Target, a DUF2846 domain-containing protein from Pseudomonas: MKRTVGLLALIGALHGCASVPMGDQATDNEMKRFGTIPDMSRIYIYRNETMGAAIKMTVTIDGRVIGATAANTYLVADVPAGPHTIGSDAENLTMLKVNTLPGKNIYVWQEVKMGFGYARSQLHLVPEAEGKEGVLETKLASSL

Starting minibinder, 64 residues: DPYEFFQFFFEEFLELFGGKGEEEALEYEERFKELKERGASEEEYEELFDEFKKFFDEEWRKNR

The two are predicted to dock like this:
């Protein structure tokens, strides 16, 4: 992890040299109100594990990259209600199929698993109460 | 190599905790070394890795 961030020292004022770009605080606060949108579903993908601070994992929804997570970060995306596929790209590619409901948010835990050259991952759809607690332990990463 | 993958996080542990929990962390490192020496299965490595991850995160919560 301590490979020097000499180049990143010029950028480090943004969020203390986080391993992924971080979202702004106002958006993080707003997302943590867990509001809903009629006819849409908000998908939270979070990593609330501390181990693996140097591990980045790319997240997709329906094949499109929405960003990457680091330890103790989350991503959020608003999608139309209906079927969606959430992907986690690490040493392996893991996919989770969900069917979202209008005005309902869902919460997906992104778990770091053992790999052989890099980390692997597993995705878990979790109950709302558990998901909200997990997201609150994390900070918003930037979406693409 | 799963032993080398584990060692990356073992070193992370030592840096973060400055000696707290080091004795137990060293027991995990020895257990991972034993798995490598006997050519353990991927499942055995995964189980031990998950144990270490829980230990790691519990130590973090105790000391944050």
């Amino acid at each position: 992890m301590k490979r020097t961030v000499g180049l990143l020292a010029l950028i480090g004022a943004l969020h203390g040299c986080a391993s992924v770009p971080m979202g702004d605080q106002a958006t993080d606060n707003e997302m943590k109100r867990f509001g809903t949108i009629p006819d849409m579903s908000r998908i939270y993908i979070y990593r609330n594990e501390t181990m693996g601070a140097a591990i980045k994992m790319t997240v997709t929804i329906d094949g499109r990259v929405i960003g990457a997570t680091a330890a103790n970060t989350y991503l959020v995306a608003d999608v139309p209600a209906g079927p969606h596929t959430i992907g986690s790209d690490a040493e392996n590619l893991t996919m989770l199929k969900v069917n979202t409901l209008p005005g309902k948010n869902i919460y997906v835990w992104q778990e770091v698993k053992m790999g052989f050259g890099y980390a692997r991952s597993q995705l878990h759809l979790v109950p709302e109460a558990e998901g909200k607690e997990g997201v609150l332990e994390t900070k918003l990463a930037s979406s693409l | 190599d799963p032993y080398e993958f584990f060692q990356f996080f073992f070193e992370e542990f030592l840096e973060l905790f400055g000696g707290k929990g080091e004795e137990e962390a060293l027991e995990y490192e020895e257990r991972f070394k034993e798995l490598k020496e006997r050519g353990a299965s991927e499942e055995e490595y995964e189980e031990l890795f998950d144990e270490f991850k829980k230990f790691f995160d519990e130590e973090w919560r105790k000391n944050r």

The site centres on two stretches of the target. One is a loop from Glu49 to Ile55 that displays Met51. The other runs from Glu111 to Arg120, where strands bearing charged residues flank a largely hydrophobic loop containing Met114 and Phe116. The binder meets both with helices 1 and 3. Every structure and outcome here comes from computation, and none has been measured.

Does E12L with F52A leave the binder better or worse than the starting design, our current lead?

Prediction: Worse. In the lead, Glu12 on helix 1 hydrogen-bonds to the backbone of target Gly52 and Ala53, while Phe52 on helix 3 rests against target Met51. The mutant cannot be placed reliably, but leucine's side chain cannot form those bonds and alanine offers little surface, so either change could hurt.

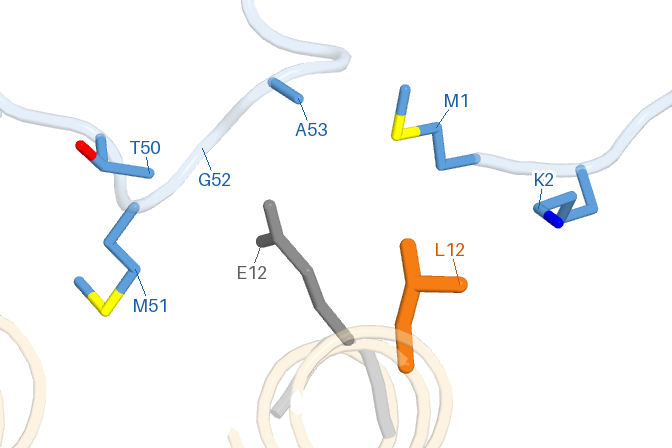
E12L on the lead's pose near target Met51, Gly52 and Ala53, with the old side chain gray, the new one orange and target residues blue. Dashes in these pictures mark polar contacts in a single prediction; the discussion ignores those that don't recur across predictions.

Gain, loss or no change from D1Y with F56L?

Prediction: Loss. Binder Asp1 shares a backbone hydrogen bond with target Phe116, and Phe56 on helix 3 covers target Thr50 and Met51. Leucine may cover them less well, though without a trustworthy pose the cause stays open.

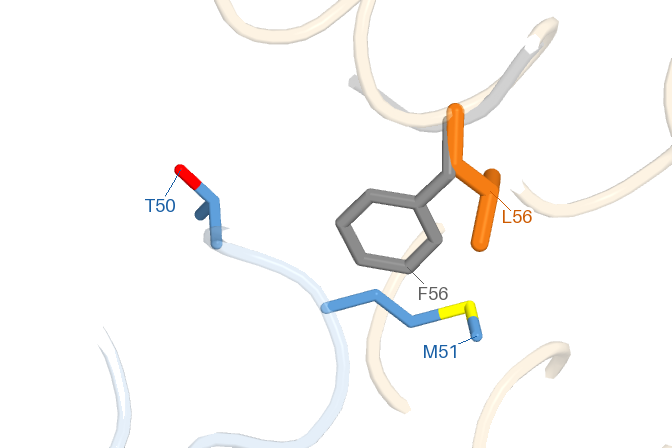
F56L on the lead's pose, beside target Thr50 and Met51.

Is E42D with F52P a gain-of-affinity pair?

Prediction: No, computed affinity falls. On helix 3, Glu42 touches target Phe116 and forms a salt bridge with Arg120, while binder Phe52 meets target Met51. No dependable pose emerges. Aspartate has less reach, and proline probably distorts the helix besides removing a ring.

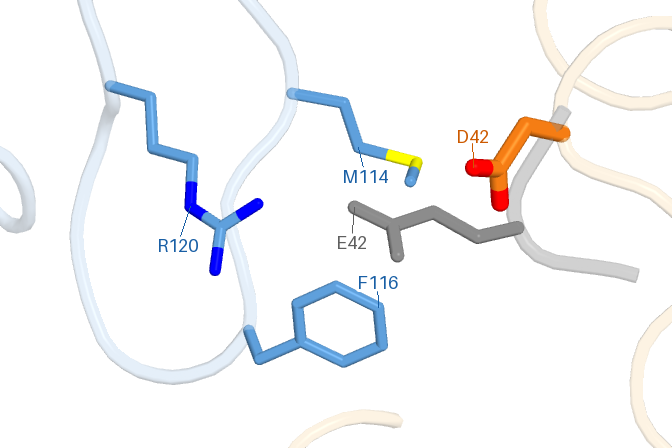
E42D on the lead's pose, near target Met114, Phe116 and Arg120.

How does E15P with K53R compare with the current lead?

Prediction: It probably underperforms. Binder Glu15 has no lasting contact, but proline could disrupt helix 1. Lys53 on helix 3 pairs with target Glu49 and Glu111 and bonds to the Val112 backbone, an arrangement bulkier arginine may not fit. The mutant's placement is too uncertain to tell.

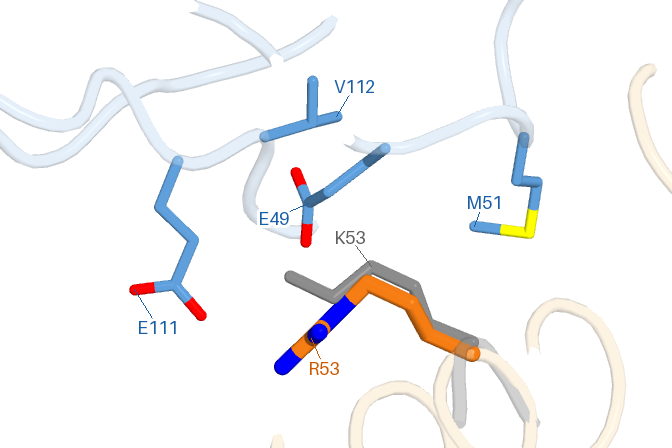
K53R on the lead's pose, among target Glu49, Met51, Glu111 and Val112.

Is the mutant with D57E and W60Y worth pursuing?

Prediction: Yes, it is expected to bind better and becomes the current lead. On helix 3, Asp57 bonds to the backbone of target Thr50 and Met51 but sits near negatively charged Glu49. The longer Glu57 keeps those bonds and lies against target Glu49 and Thr50, perhaps easing the repulsion. Binder Tyr60 still touches target Thr50, without tryptophan's hydrogen bond. Neither mutation can claim the credit alone.

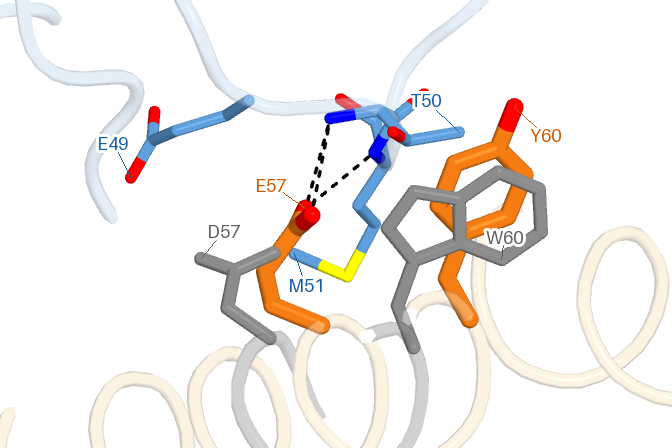
D57E and W60Y beside target Glu49, Thr50 and Met51.

Does P2T with F56L leave the binder holding the target more or less tightly than the current lead does?

Prediction: Less tightly. Binder position 2 trades target Phe116 for Met114, and binder Leu56 keeps target Met51 but loses Thr50. Binder Asp1 also loses its backbone bond. New links from binder Arg61 to target Asn48 and Glu137 apparently do not compensate.

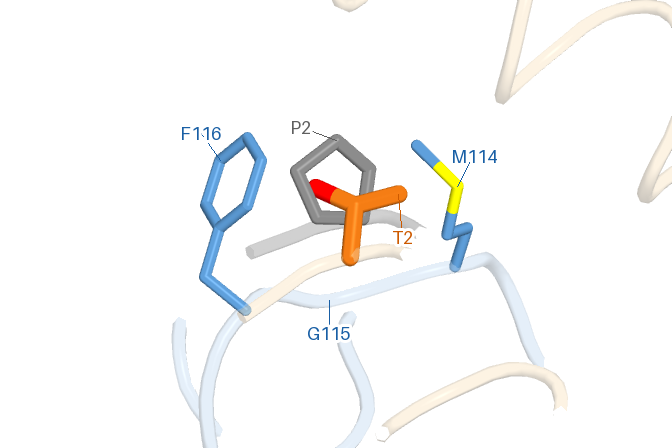
P2T beside target Met114, Gly115 and Phe116.

Gain, loss or no change from F8Y with E12F?

Prediction: Loss. On helix 1, Tyr8 picks up target Ala54 and Phe12 touches target Met51 and Ala53. However, glutamate's hydrogen bonds to the loop backbone vanish, as does the salt bridge from binder Lys53 to target Glu49. Hydrophobic contact seems a poor substitute here.

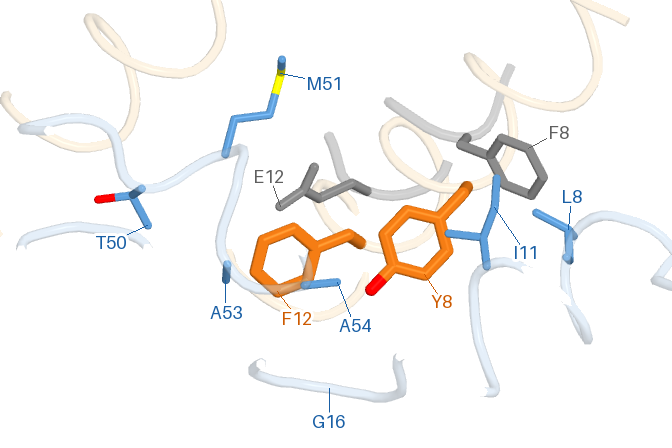
E12F and F8Y with target residues including Met51, Ala53 and Ala54.

Does D1V with F6L raise affinity?

Prediction: No, modelled affinity drops. Binder Val1 leans on target Met114 and Phe116 but lacks the backbone bond to Phe116, which may matter. Binder position 6 has no regular target contact either way, so any effect there is probably indirect.

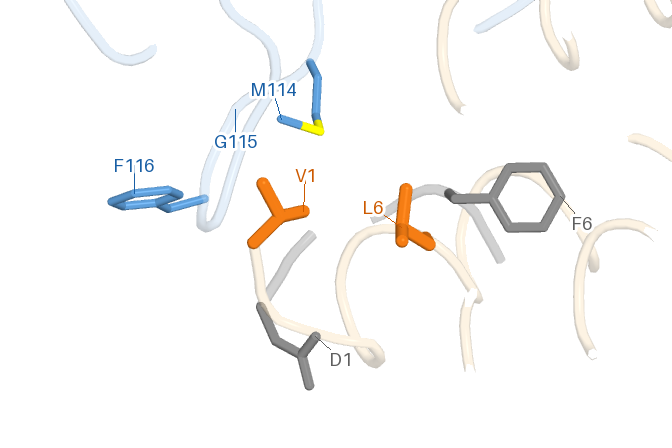
D1V and F6L with target Met114, Gly115 and Phe116.

How does F5I with E57D measure up to the current lead?

Prediction: It probably falls short. On helix 1, Phe5 contacts target Met114, Gly115, Tyr118 and Ala119, whereas isoleucine meets Met114, Phe116 and Gly117. Binder Asp57 again brings like charge close to target Glu49. Either the shifted packing or the repulsion could be responsible.

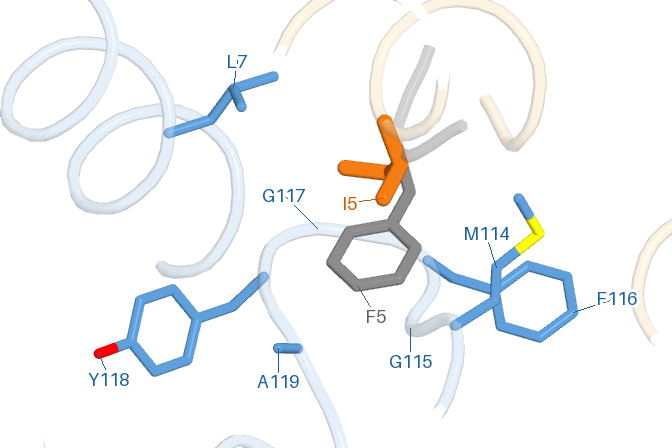
F5I beside the target loop from Met114 to Ala119.

Is the mutant with E11K and E12A worth pursuing?

Prediction: No, it is expected to bind far worse. Binder Glu11 only grazes target Leu7, but binder Glu12 bonds to the backbone of target Gly52 and Ala53. Losing that carboxylate is a plausible cause, though the pose is unresolved and the neighbouring charge reversal may contribute.

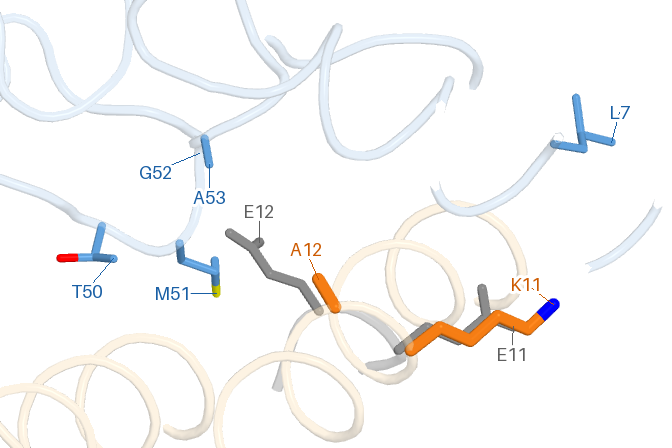
E12A and E11K with target Leu7 and Thr50 through Ala53.

With D1L and F8W, does the binder grip the target more or less firmly than the current lead does?

Prediction: Neither; computed binding is about equal, and the lead stays. Binder Leu1 retains the bond to target Phe116, which uses only backbone atoms. Binder Trp8 adds contact with target Ala54 and Tyr118 to no evident benefit.

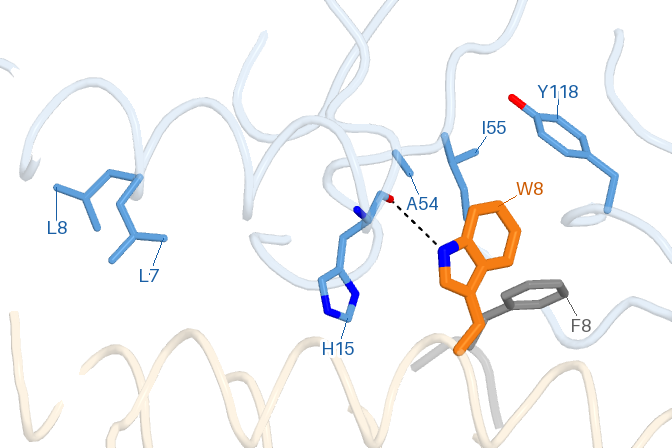
F8W with target residues including Ala54, Ile55 and Tyr118.

Gain, loss or no change from F9Y with E15Y?

Prediction: Loss. Phe9 on helix 1 nestles against target Met51, Gly52 and Ile55. Tyrosine loses Ile55, perhaps because its hydroxyl suits this nonpolar spot poorly. Binder Tyr15 newly reaches target His15, without rescuing the pair.

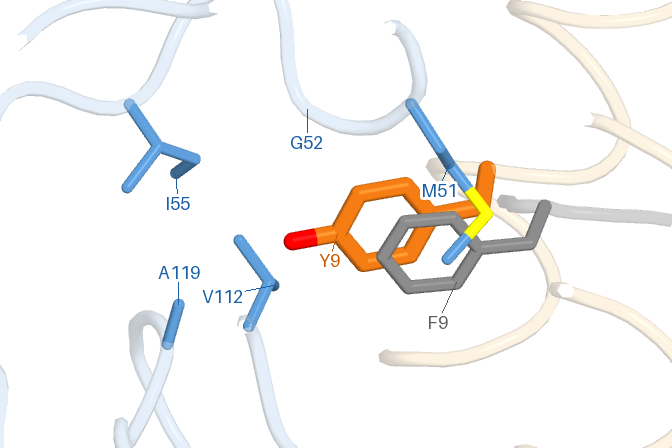
F9Y with target residues including Met51, Gly52 and Ile55.

Is F5L with E42F a gain-of-affinity pair?

Prediction: Yes, predicted affinity improves greatly, and both mutations join the current lead. Binder Leu5 keeps target Met114, Gly115 and Tyr118 while releasing Ala119. Binder Phe42 gives up the salt bridge to target Arg120 but extends its contact from Phe116 to Met114 and Gly115. Together they plausibly give this hydrophobic loop a better-fitting nonpolar partner.

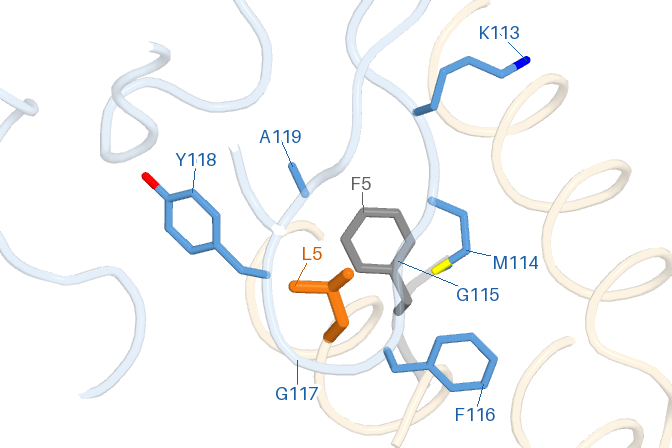
F5L beside target Lys113 through Ala119.

How does E27K with F42E compare with this lead?

Prediction: It probably underperforms by a wide margin. Position 27 on helix 2 has no persistent target contact before or after. Binder Glu42 holds target Phe116 but loses Met114 and Gly115, and binder Phe49 loses target Val112. This suggests that the ring at position 42 matters.

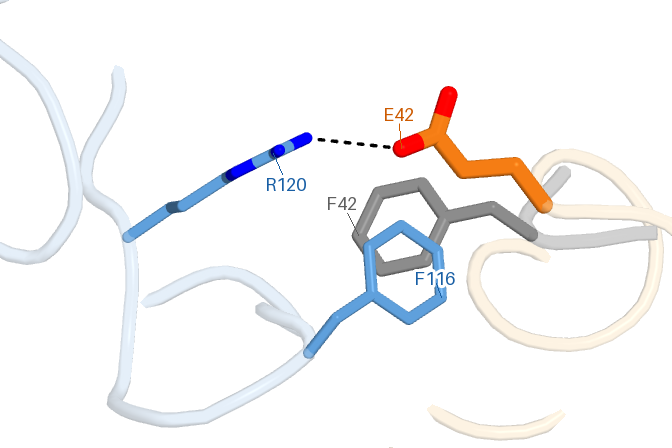
F42E near target Phe116 and Arg120, with the lead overlaid on the mutant's pose.

Is the mutant with E30D and E37D worth pursuing?

Prediction: Not for binding, which is modelled as about unchanged, so the lead stays. Both mutations shorten a helix 2 side chain while preserving its charge, and neither position engages the target.

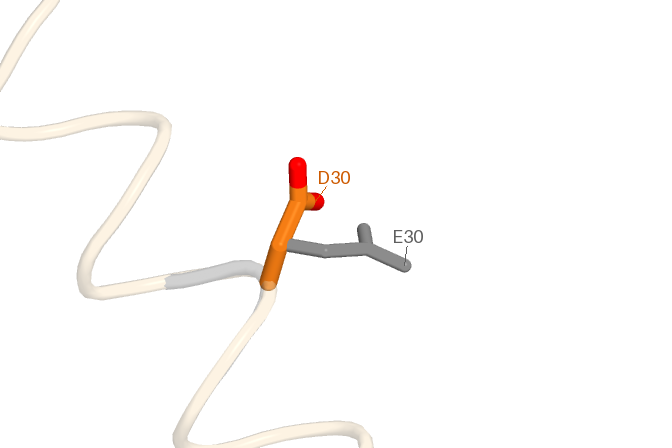
E30D with the lead overlaid on the mutant's pose and no target residue near enough to draw.

Does E11N with Y60F give a stronger or a weaker binder than the current lead?

Prediction: Weaker. Binder position 11 has no stable contact either way, and binder Phe60 touches target Thr50 as tyrosine does. The contacts do not explain this loss.

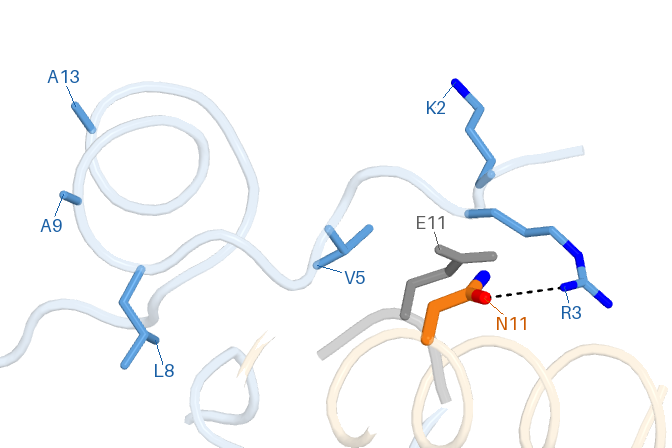
E11N with target residues including Lys2, Val5 and Leu8.

Gain, loss or no change from Y3F with F8E?

Prediction: Gain, and this mutant becomes the current lead. On helix 1, position 3 has no regular contact before or after. Phe8 merely brushes target Leu14, Ala54 and Ile55, and glutamate there holds nothing consistently. The contacts offer no explanation, though a polar residue may suit a position with little to bury.

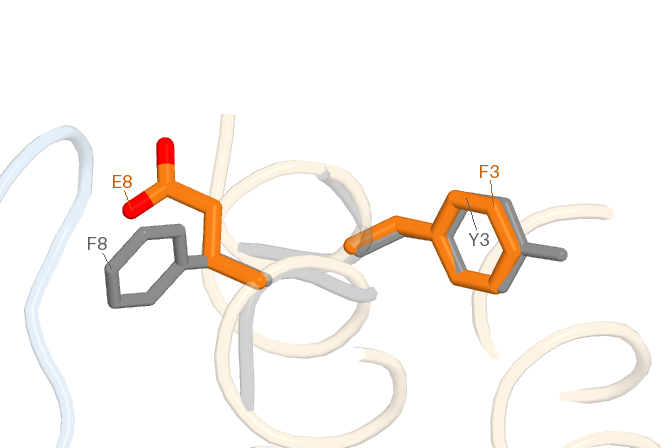
F8E and Y3F with the earlier binder overlaid on the mutant's pose and no target residue in range.

Does L5F with E37D raise affinity?

Prediction: No, computed affinity falls sharply. Binder Phe5 regains target Ala119, but binder Glu12 no longer nestles against target Gly52, and binder Phe49 loses target Val112. E37D makes no lasting contact and looks harmless alongside E30D, so suspicion falls on L5F. With Phe42 present in the binder, the larger ring may shift the fit.

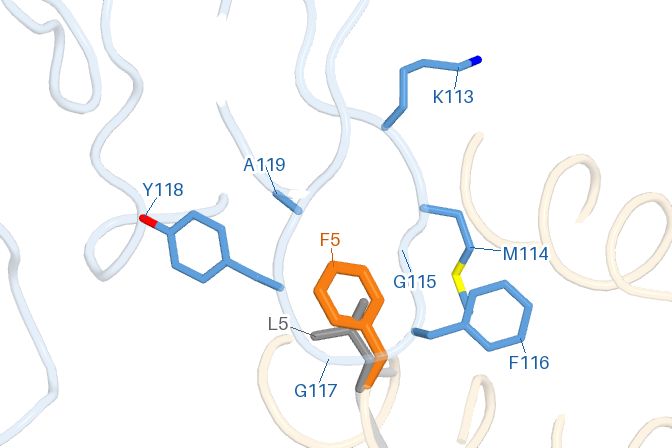
L5F beside target Lys113 through Ala119, with the lead overlaid on the mutant's pose.

The best design overall carries Y3F, F5L, F8E, E42F, D57E and W60Y. It is predicted to bind far better than the start, and its interface is modelled with confidence.

Final sequence: DPFELFQEFFEEFLELFGGKGEEEALEYEERFKELKERGASFEEYEELFDEFKKFFEEEYRKNR

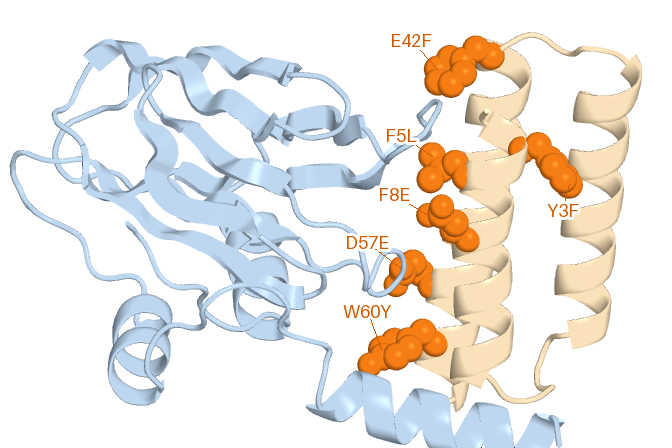
The final complex, with the target pale blue, the binder pale orange and side chains that differ from the start as orange spheres.

So what does this target want? Around its Met114 to Tyr118 loop, the predictions favor nonpolar binder side chains of suitable size, Leu5 together with Phe42, while Asp1 and Pro2 meet target Phe116. Around target Met51, they favor keeping the binder's aromatic cluster of Phe9, Phe49, Phe52 and Phe56, with Tyr60 against target Thr50.

They also favor well-placed polar groups. Binder Glu12 and Glu57 offer carboxylates to the target backbone from Thr50 to Ala53, binder Lys53 answers target Glu49 and Glu111, and binder Asp50 pairs with target Lys113.

Because the mutations come in pairs, blame for any one is an inference. Still, the predictions discourage prolines within helices, nonpolar replacements for binder Glu12, shrinking the rings around target Met51, an acid at binder position 42, and Phe5 alongside Phe42. Extra contact alone, as at binder position 8, brings no predicted reward.